The target is a glutaredoxin domain-containing protein from Bacillaceae.

Target sequence: MRHRNVEVFISDNCKQSEQVMDQLDKWNISYSVKNITNSPAVLKEMQAHSVYSTPLVLVNGEKVHGFQKNKLQQMLGLINRMHSSRTQFSY

Starting nanobody, numbered sequentially along the chain: EVQLVESGGGLVQPGGSLTLSCAASGFSLRLYLAAWYRQAPGKKRELVAGISRGGGTSYMDSVKGRFTISRDNAKNSVYLQMNSLRAEDTAVYYCATSPTSRTFTPGVWGQGTLVTVSS

A model of the two together, with the target as the first chain:
């Protein structure tokens, strides 16, 4: 079983933040959220990754900015056996 | 400025009912798992009921069928309906939210509301 540390920087009233969370929920991926709204310390933490808008997903420390479904699927090692010609995703 | 505020506690007789309310301010409750905990005198705080972002619920065994957790995201609130109350339900009840998606790890706590079940 792959151990995954998934953190999502989000903000209130951010559609893409909710899209990320909804997709991770659909995949049954465990994650934690860090909300920058009304939290200067969390905002500074996100900006330390050189990212200035939500969402930011960290998968074992590797960043994905914005809602990038295919990239997240690859980084999370998700396999869909019904995918024709699809390769096994790698870590 | 991030707050959870509980209300609705009080003194009630065994077999009675109470509705606890928890209002969030400074953040959108819809983005989080939410739960009710309780702490009786001399005991550790224990998870009573939880509710997911999508509305899925879980309960400790001793309250199943008697307590119902619900959320109203439009009112930025979480509720605990407590029916068939017993003396063992006497505790301070706390509302909490969790930043984690599948395991409840409390990040924000309310101040608590006292529920006393006594004759």

Every structure and binding outcome here is a computed prediction, not a measurement.

## Design 1: position 99

Binder P99, in CDR3, rests against target V33 and shares a backbone hydrogen bond with it. Does P to N at position 99 bring stronger predicted binding than the starting design's?

Yes, predicted binding strengthens, and this becomes the working design. N99 keeps the backbone bond but loses the packing, while binder R102 loses its hydrogen bond to target N28. These contacts don't explain the gain.

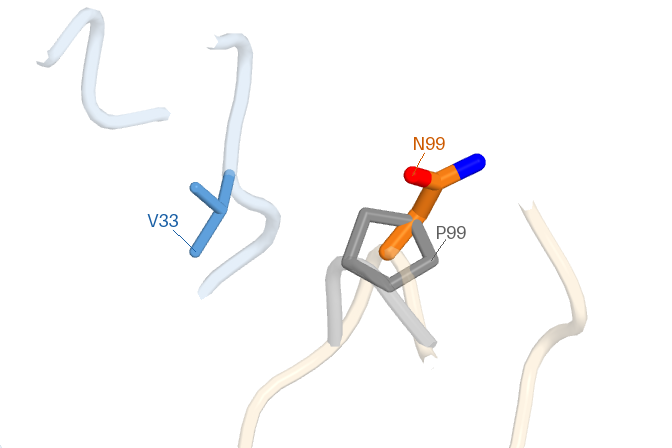
P to N at position 99 beside target V33, with the old side chain gray, the new one orange and the target blue. Each close-up shows one of several predicted models, with close polar atoms joined by dashes; the discussion ignores those that don't recur across predictions.

## Design 2: positions 32 and 53

Binder Y32 (CDR1) hydrogen-bonds to target N35, while binder R53 (CDR2) contacts target M21 and forms salt bridges with D22 and D25. How do Y to H at position 32 and R to H at position 53 affect binding?

Predicted strength falls sharply, and no reliable pose emerges. Shorter, mostly uncharged histidine probably cannot replace arginine's salt bridges, though either mutation could be responsible.

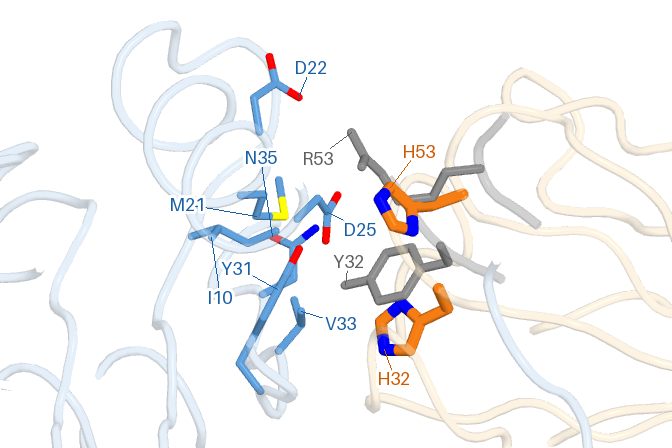
Histidines at binder positions 32 and 53, with target M21, D22, D25 and N35.

## Design 3: positions 27 and 102

Binder F27 (CDR1) grazes target D12 and N35; binder R102 (CDR3) lies against target N28 and S30, hydrogen-bonding to the latter. Would skipping F to H at position 27 with R to Y at position 102 mean missing a better binder?

No, predicted binding declines steeply. H27 makes no lasting contact, and Y102 covers target N28, I29 and S30. Binder G26 and S28 lose their backbone hydrogen bonds, suggesting that CDR1 shifts.

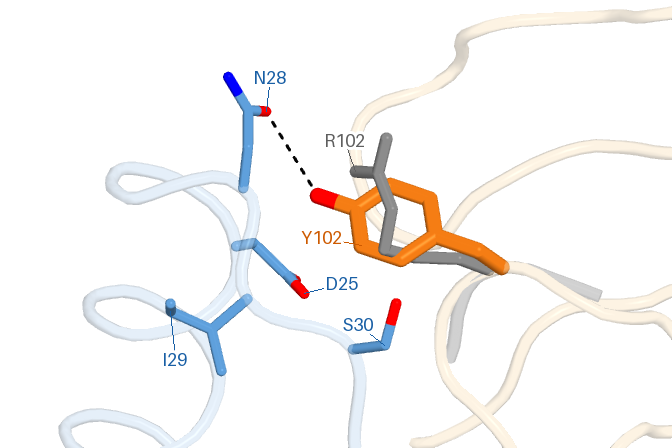
R to Y at position 102, with target N28, I29 and S30.

## Design 4: positions 32 and 102

Binder Y32 and R102 hydrogen-bond to target N35 and S30, respectively. Could Y to F at position 32 with R to H at position 102 give a tighter hold?

No, the modelled hold stays similar. Both bonds disappear, but F32 sits against target V33 and N35, and H102 against target N28 and S30. Either the bonds contribute little or ring packing compensates.

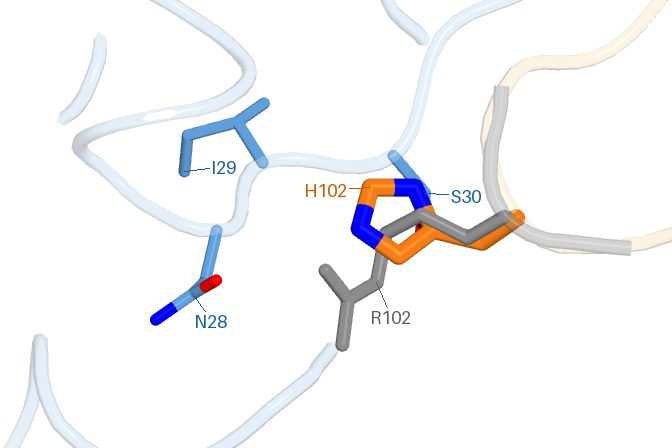
R to H at position 102, with target N28, I29 and S30.

## Design 5: positions 27, 32 and 100

Binder F27 brushes target D12 and N35, binder Y32 bonds to N35, and CDR3's T100 contacts target S32. Do F to N at position 27, Y to L at position 32 and T to I at position 100 strengthen binding?

No, predicted binding weakens. N27 meets target N35 and binder R102 regains its bond to target N28, but L32 loses steady contact and I100 only skims target Y31 and S32. Poorer contact along this target strand may outweigh the gains.

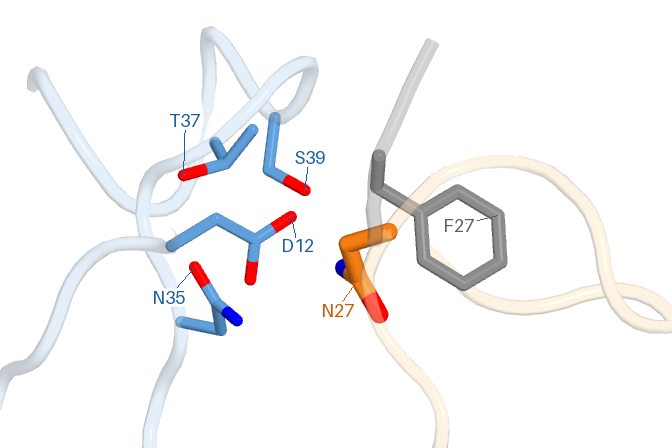
F to N at position 27, with target D12 and N35.

## Design 6: positions 31 and 32

Binder L31, in CDR1, nestles among target I10, D12, E18 and M21, while neighbouring Y32 bonds to target N35. What is the impact of L to I at position 31 with Y to F at position 32?

Computed binding strength decreases. I31 touches target I10, M21 and N35 but leaves D12 and E18; F32 meets target V33 and N35. Since design 4 tolerates F32, isoleucine's different branching is the likelier cause.

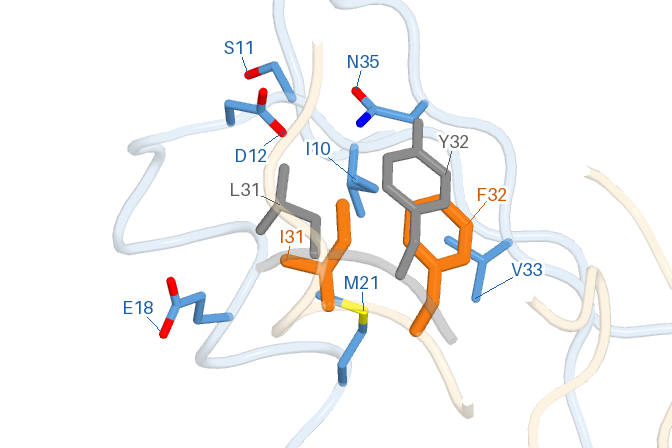
Isoleucine and phenylalanine at binder positions 31 and 32, with target I10, M21, V33 and N35.

## Design 7: positions 28, 32 and 102

In CDR1, the S28 backbone hydrogen-bonds to target D12; binder Y32 and R102 bond to target N35 and S30. Would passing over S to K at position 28, Y to M at position 32 and R to Y at position 102 forfeit a better binder?

No, predicted binding declines. K28 keeps its backbone bond and leans on target D12, M32 contacts target V33, and Y102 contacts target S30. The lost bonds at positions 32 and 102 may contribute, as may binder T100 parting from target S32.

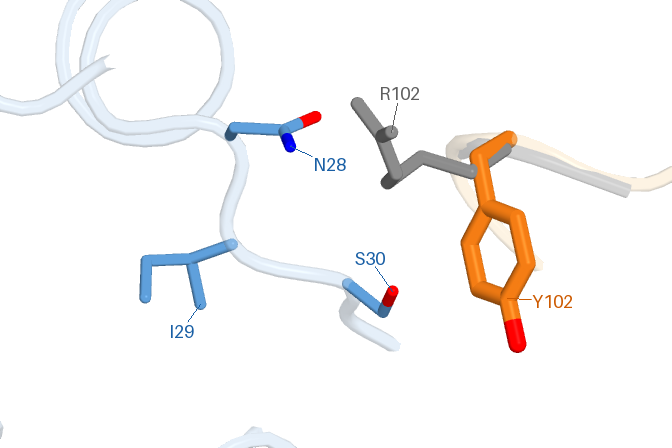
R to Y at position 102, near target N28, I29 and S30.

## Design 8: position 101

Binder S101, in CDR3, fits against target Y31 and hydrogen-bonds to its backbone through both backbone and side chain. Could S to L at position 101 tighten the hold?

No, the predicted hold is far looser, and the binder cannot be placed reliably. Leucine lacks serine's hydroxyl and is probably too bulky for this close approach.

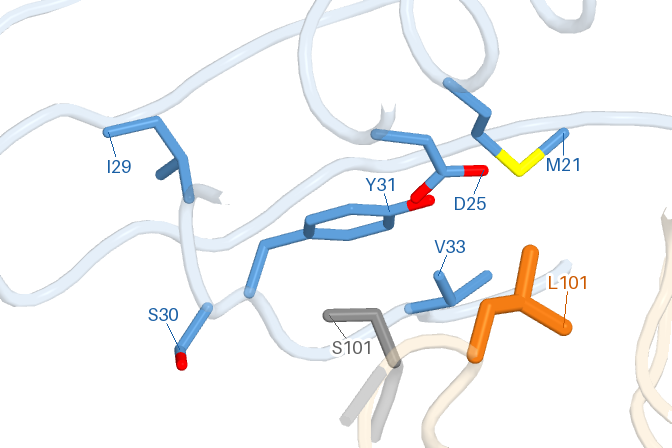
S to L at position 101, with target I29, S30 and Y31.

## Design 9: position 102

Binder R102 contacts target N28 and hydrogen-bonds to target S30. Does R to L at position 102 bring stronger binding than the working design's?

No, predicted binding roughly matches it. L102 retains only packing against target S30, so arginine's charge and hydrogen bond appear dispensable.

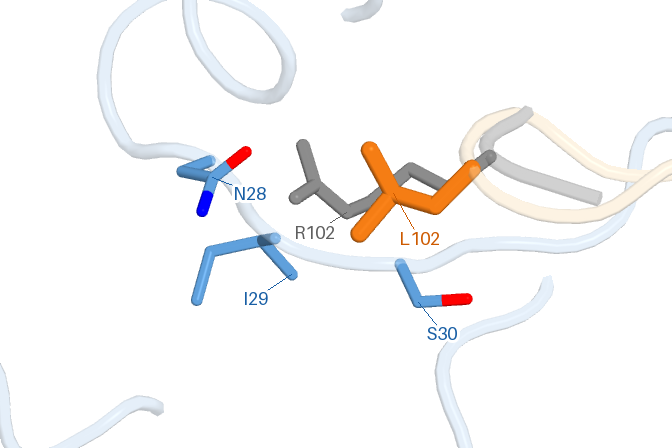
R to L at position 102, with target N28, I29 and S30.

## Design 10: positions 99 and 101

Binder N99 and S101 pair with the backbone of target V33 and Y31, respectively. What do N to H at position 99 and S to T at position 101 do to binding?

Predicted strength decreases. Both new residues keep the old contacts, leaving the loss unexplained. Larger side chains may fit less comfortably here, but neither is tested alone.

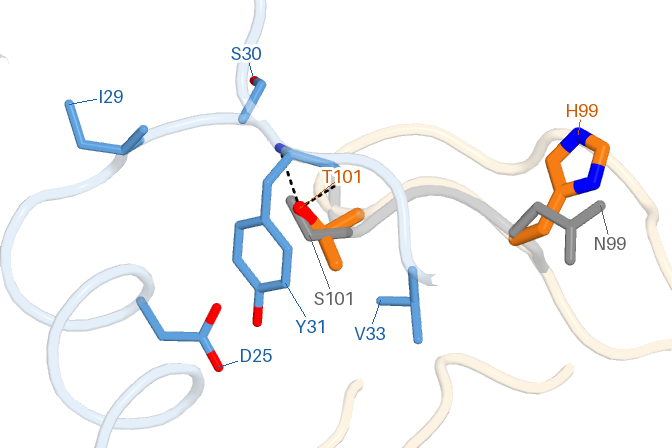
Histidine and threonine at binder positions 99 and 101, with target Y31 and V33.

## Design 11: positions 26, 32 and 54

In CDR1, the G26 backbone bonds to target N38 and Y32 to target N35; CDR2's G54 makes no regular contact. Would omitting G to A at position 26, Y to S at position 32 and G to R at position 54 mean missing a better binder?

Yes, this is predicted to bind better and becomes the working design. A26 keeps the bond and adds packing against target N38, while R54 grazes target D22. Binder S32 has no steady contact, and L31 leaves target D12. The added methyl group or the positive charge near the acidic helix may outweigh those losses.

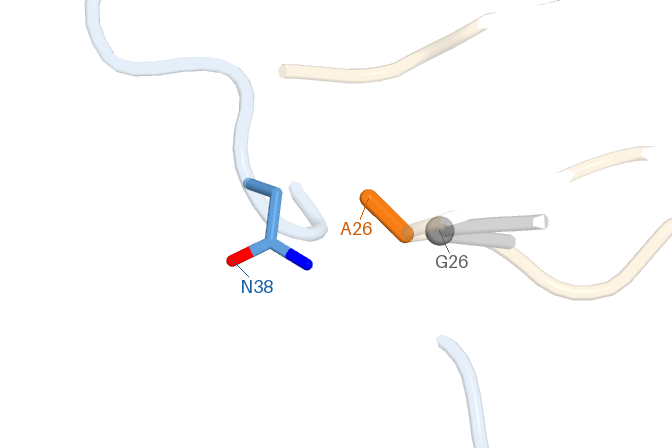
G to A at position 26, beside target N38.

## Design 12: positions 28 and 31

Binder S28 now both touches and bonds to target D12, while L31 lies against target I10, E18 and M21. Could S to H at position 28 with L to V at position 31 give a firmer grip?

No, the modelled grip is much weaker, with no dependable pose. Valine may be too short to fill leucine's place, although histidine could also interfere.

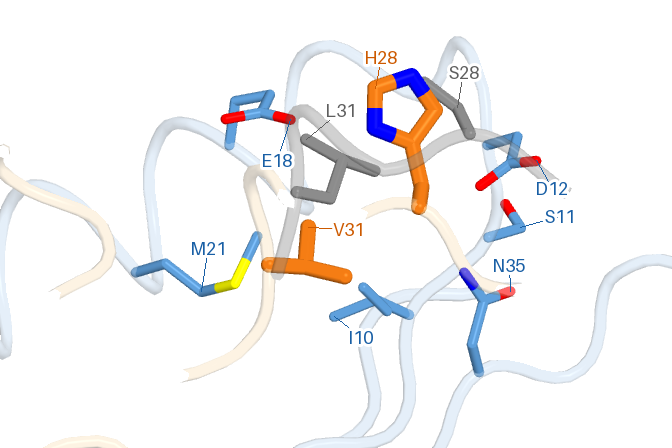
Histidine and valine at binder positions 28 and 31, with target I10, D12, E18 and M21.

## Design 13: position 31

Binder L31 touches the target's nonpolar I10 and M21 and acidic E18. Does L to R at position 31 bring stronger binding?

No, predicted binding weakens greatly, and the pose becomes uncertain. Despite the nearby acids, this site probably needs leucine's compact, nonpolar shape more than a complementary charge.

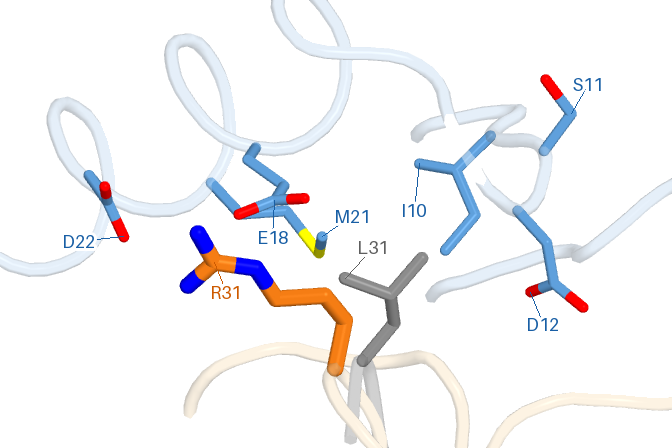
L to R at position 31, overlaid on the working design's pose, with target I10, E18 and M21.

## Design 14: position 28

Binder S28 rests on target D12 and bonds to it through the binder backbone. How does S to K at position 28 affect binding?

Predicted strength is essentially unaffected. K28 keeps both contacts without forming a salt bridge, consistent with an interaction that relies mainly on the backbone.

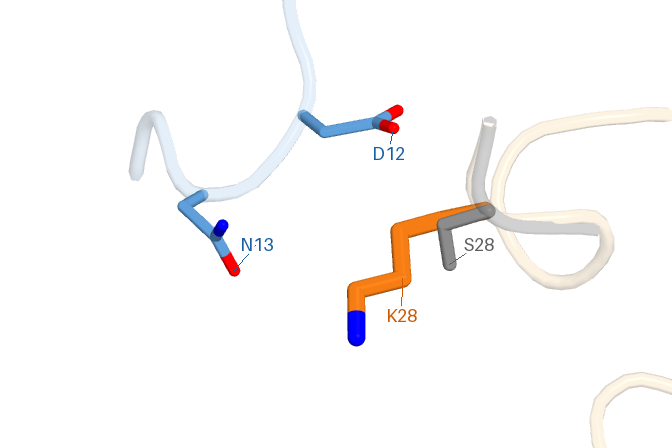
S to K at position 28, with target D12 and N13.

## Design 15: position 33

Binder L33, in CDR1, has no persistent target contact. Would leaving out L to P at position 33 mean missing a better binder?

Yes, predicted binding improves, and P33 joins the working design. It makes no steady contact either, but binder S28 trades packing for another hydrogen bond to target D12, and binder L31 touches D12 again. Proline restricts the backbone and may favor a loop shape that fits.

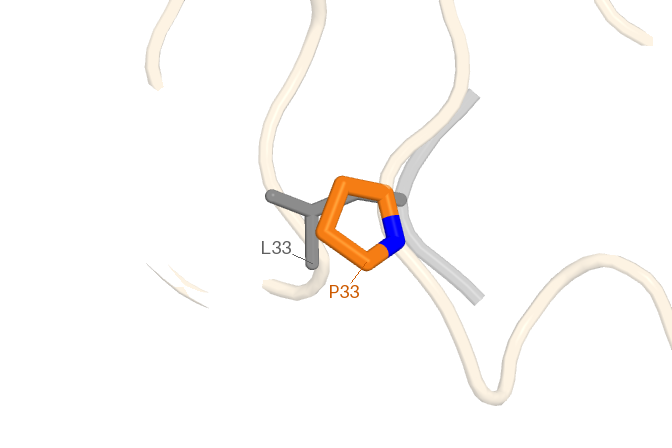
L to P at position 33, with no target residue close enough to draw.

## Design 16: positions 32 and 102

Binder S32 now brushes target V33, while R102 touches and hydrogen-bonds to target N28 and S30. Could S to Y at position 32 with R to L at position 102 tighten the hold?

Yes, the predicted hold is tighter, and both mutations are kept. Y32 restores the bond to target N35, L102 lies against target N28 and S30, and binder S101 gains a bond to target I29's backbone. Binder A26 leaves target N38, and S28 loses its backbone bond to target D12. Design 9's neutral L102 points toward tyrosine as the cause, though the background differs.

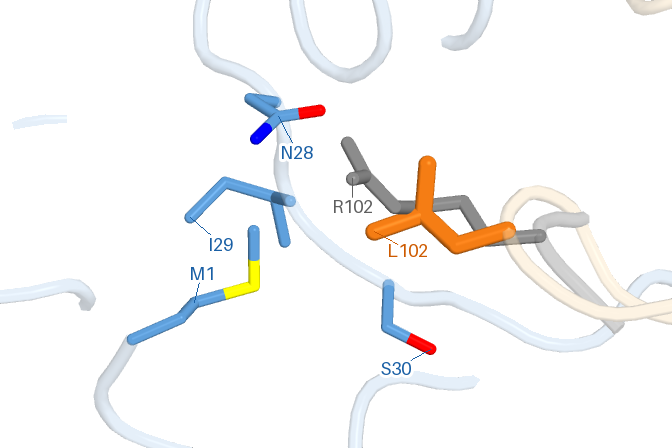
R to L at position 102, beside target N28, I29 and S30.

## What this target wants

Design 16 is the best overall, with a confidently modelled interface and far better predicted binding than the start. It carries A26, P33, R54, N99 and L102.

Final sequence: EVQLVESGGGLVQPGGSLTLSCAASAFSLRLYPAAWYRQAPGKKRELVAGISRRGGTSYMDSVKGRFTISRDNAKNSVYLQMNSLRAEDTAVYYCATSNTSLTFTPGVWGQGTLVTVSS

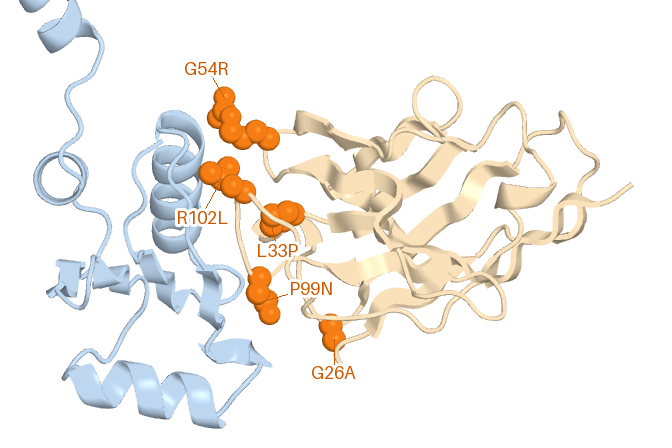
The final complex, target pale blue and binder pale orange, with side chains that differ from the start as orange spheres.

Against the target's helix, the predictions favor positive charges beside a nonpolar anchor: binder R30 pairs with target E18, binder R53 with target D22 and D25, and binder L31 fits against target I10 and M21. Along the target's strand, they favor backbone pairing through binder N99 and S101, with a small hydroxyl side chain at 101. Proline at binder position 33 seems to help indirectly.

Tyrosine at binder position 32 appears useful but not essential, and position 102 accepts leucine. The predictions argue against arginine at 31 and leucine at 101. Less certainly, because other mutations accompany them, they disfavor isoleucine or valine at 31, histidine at 53 and tyrosine at 102.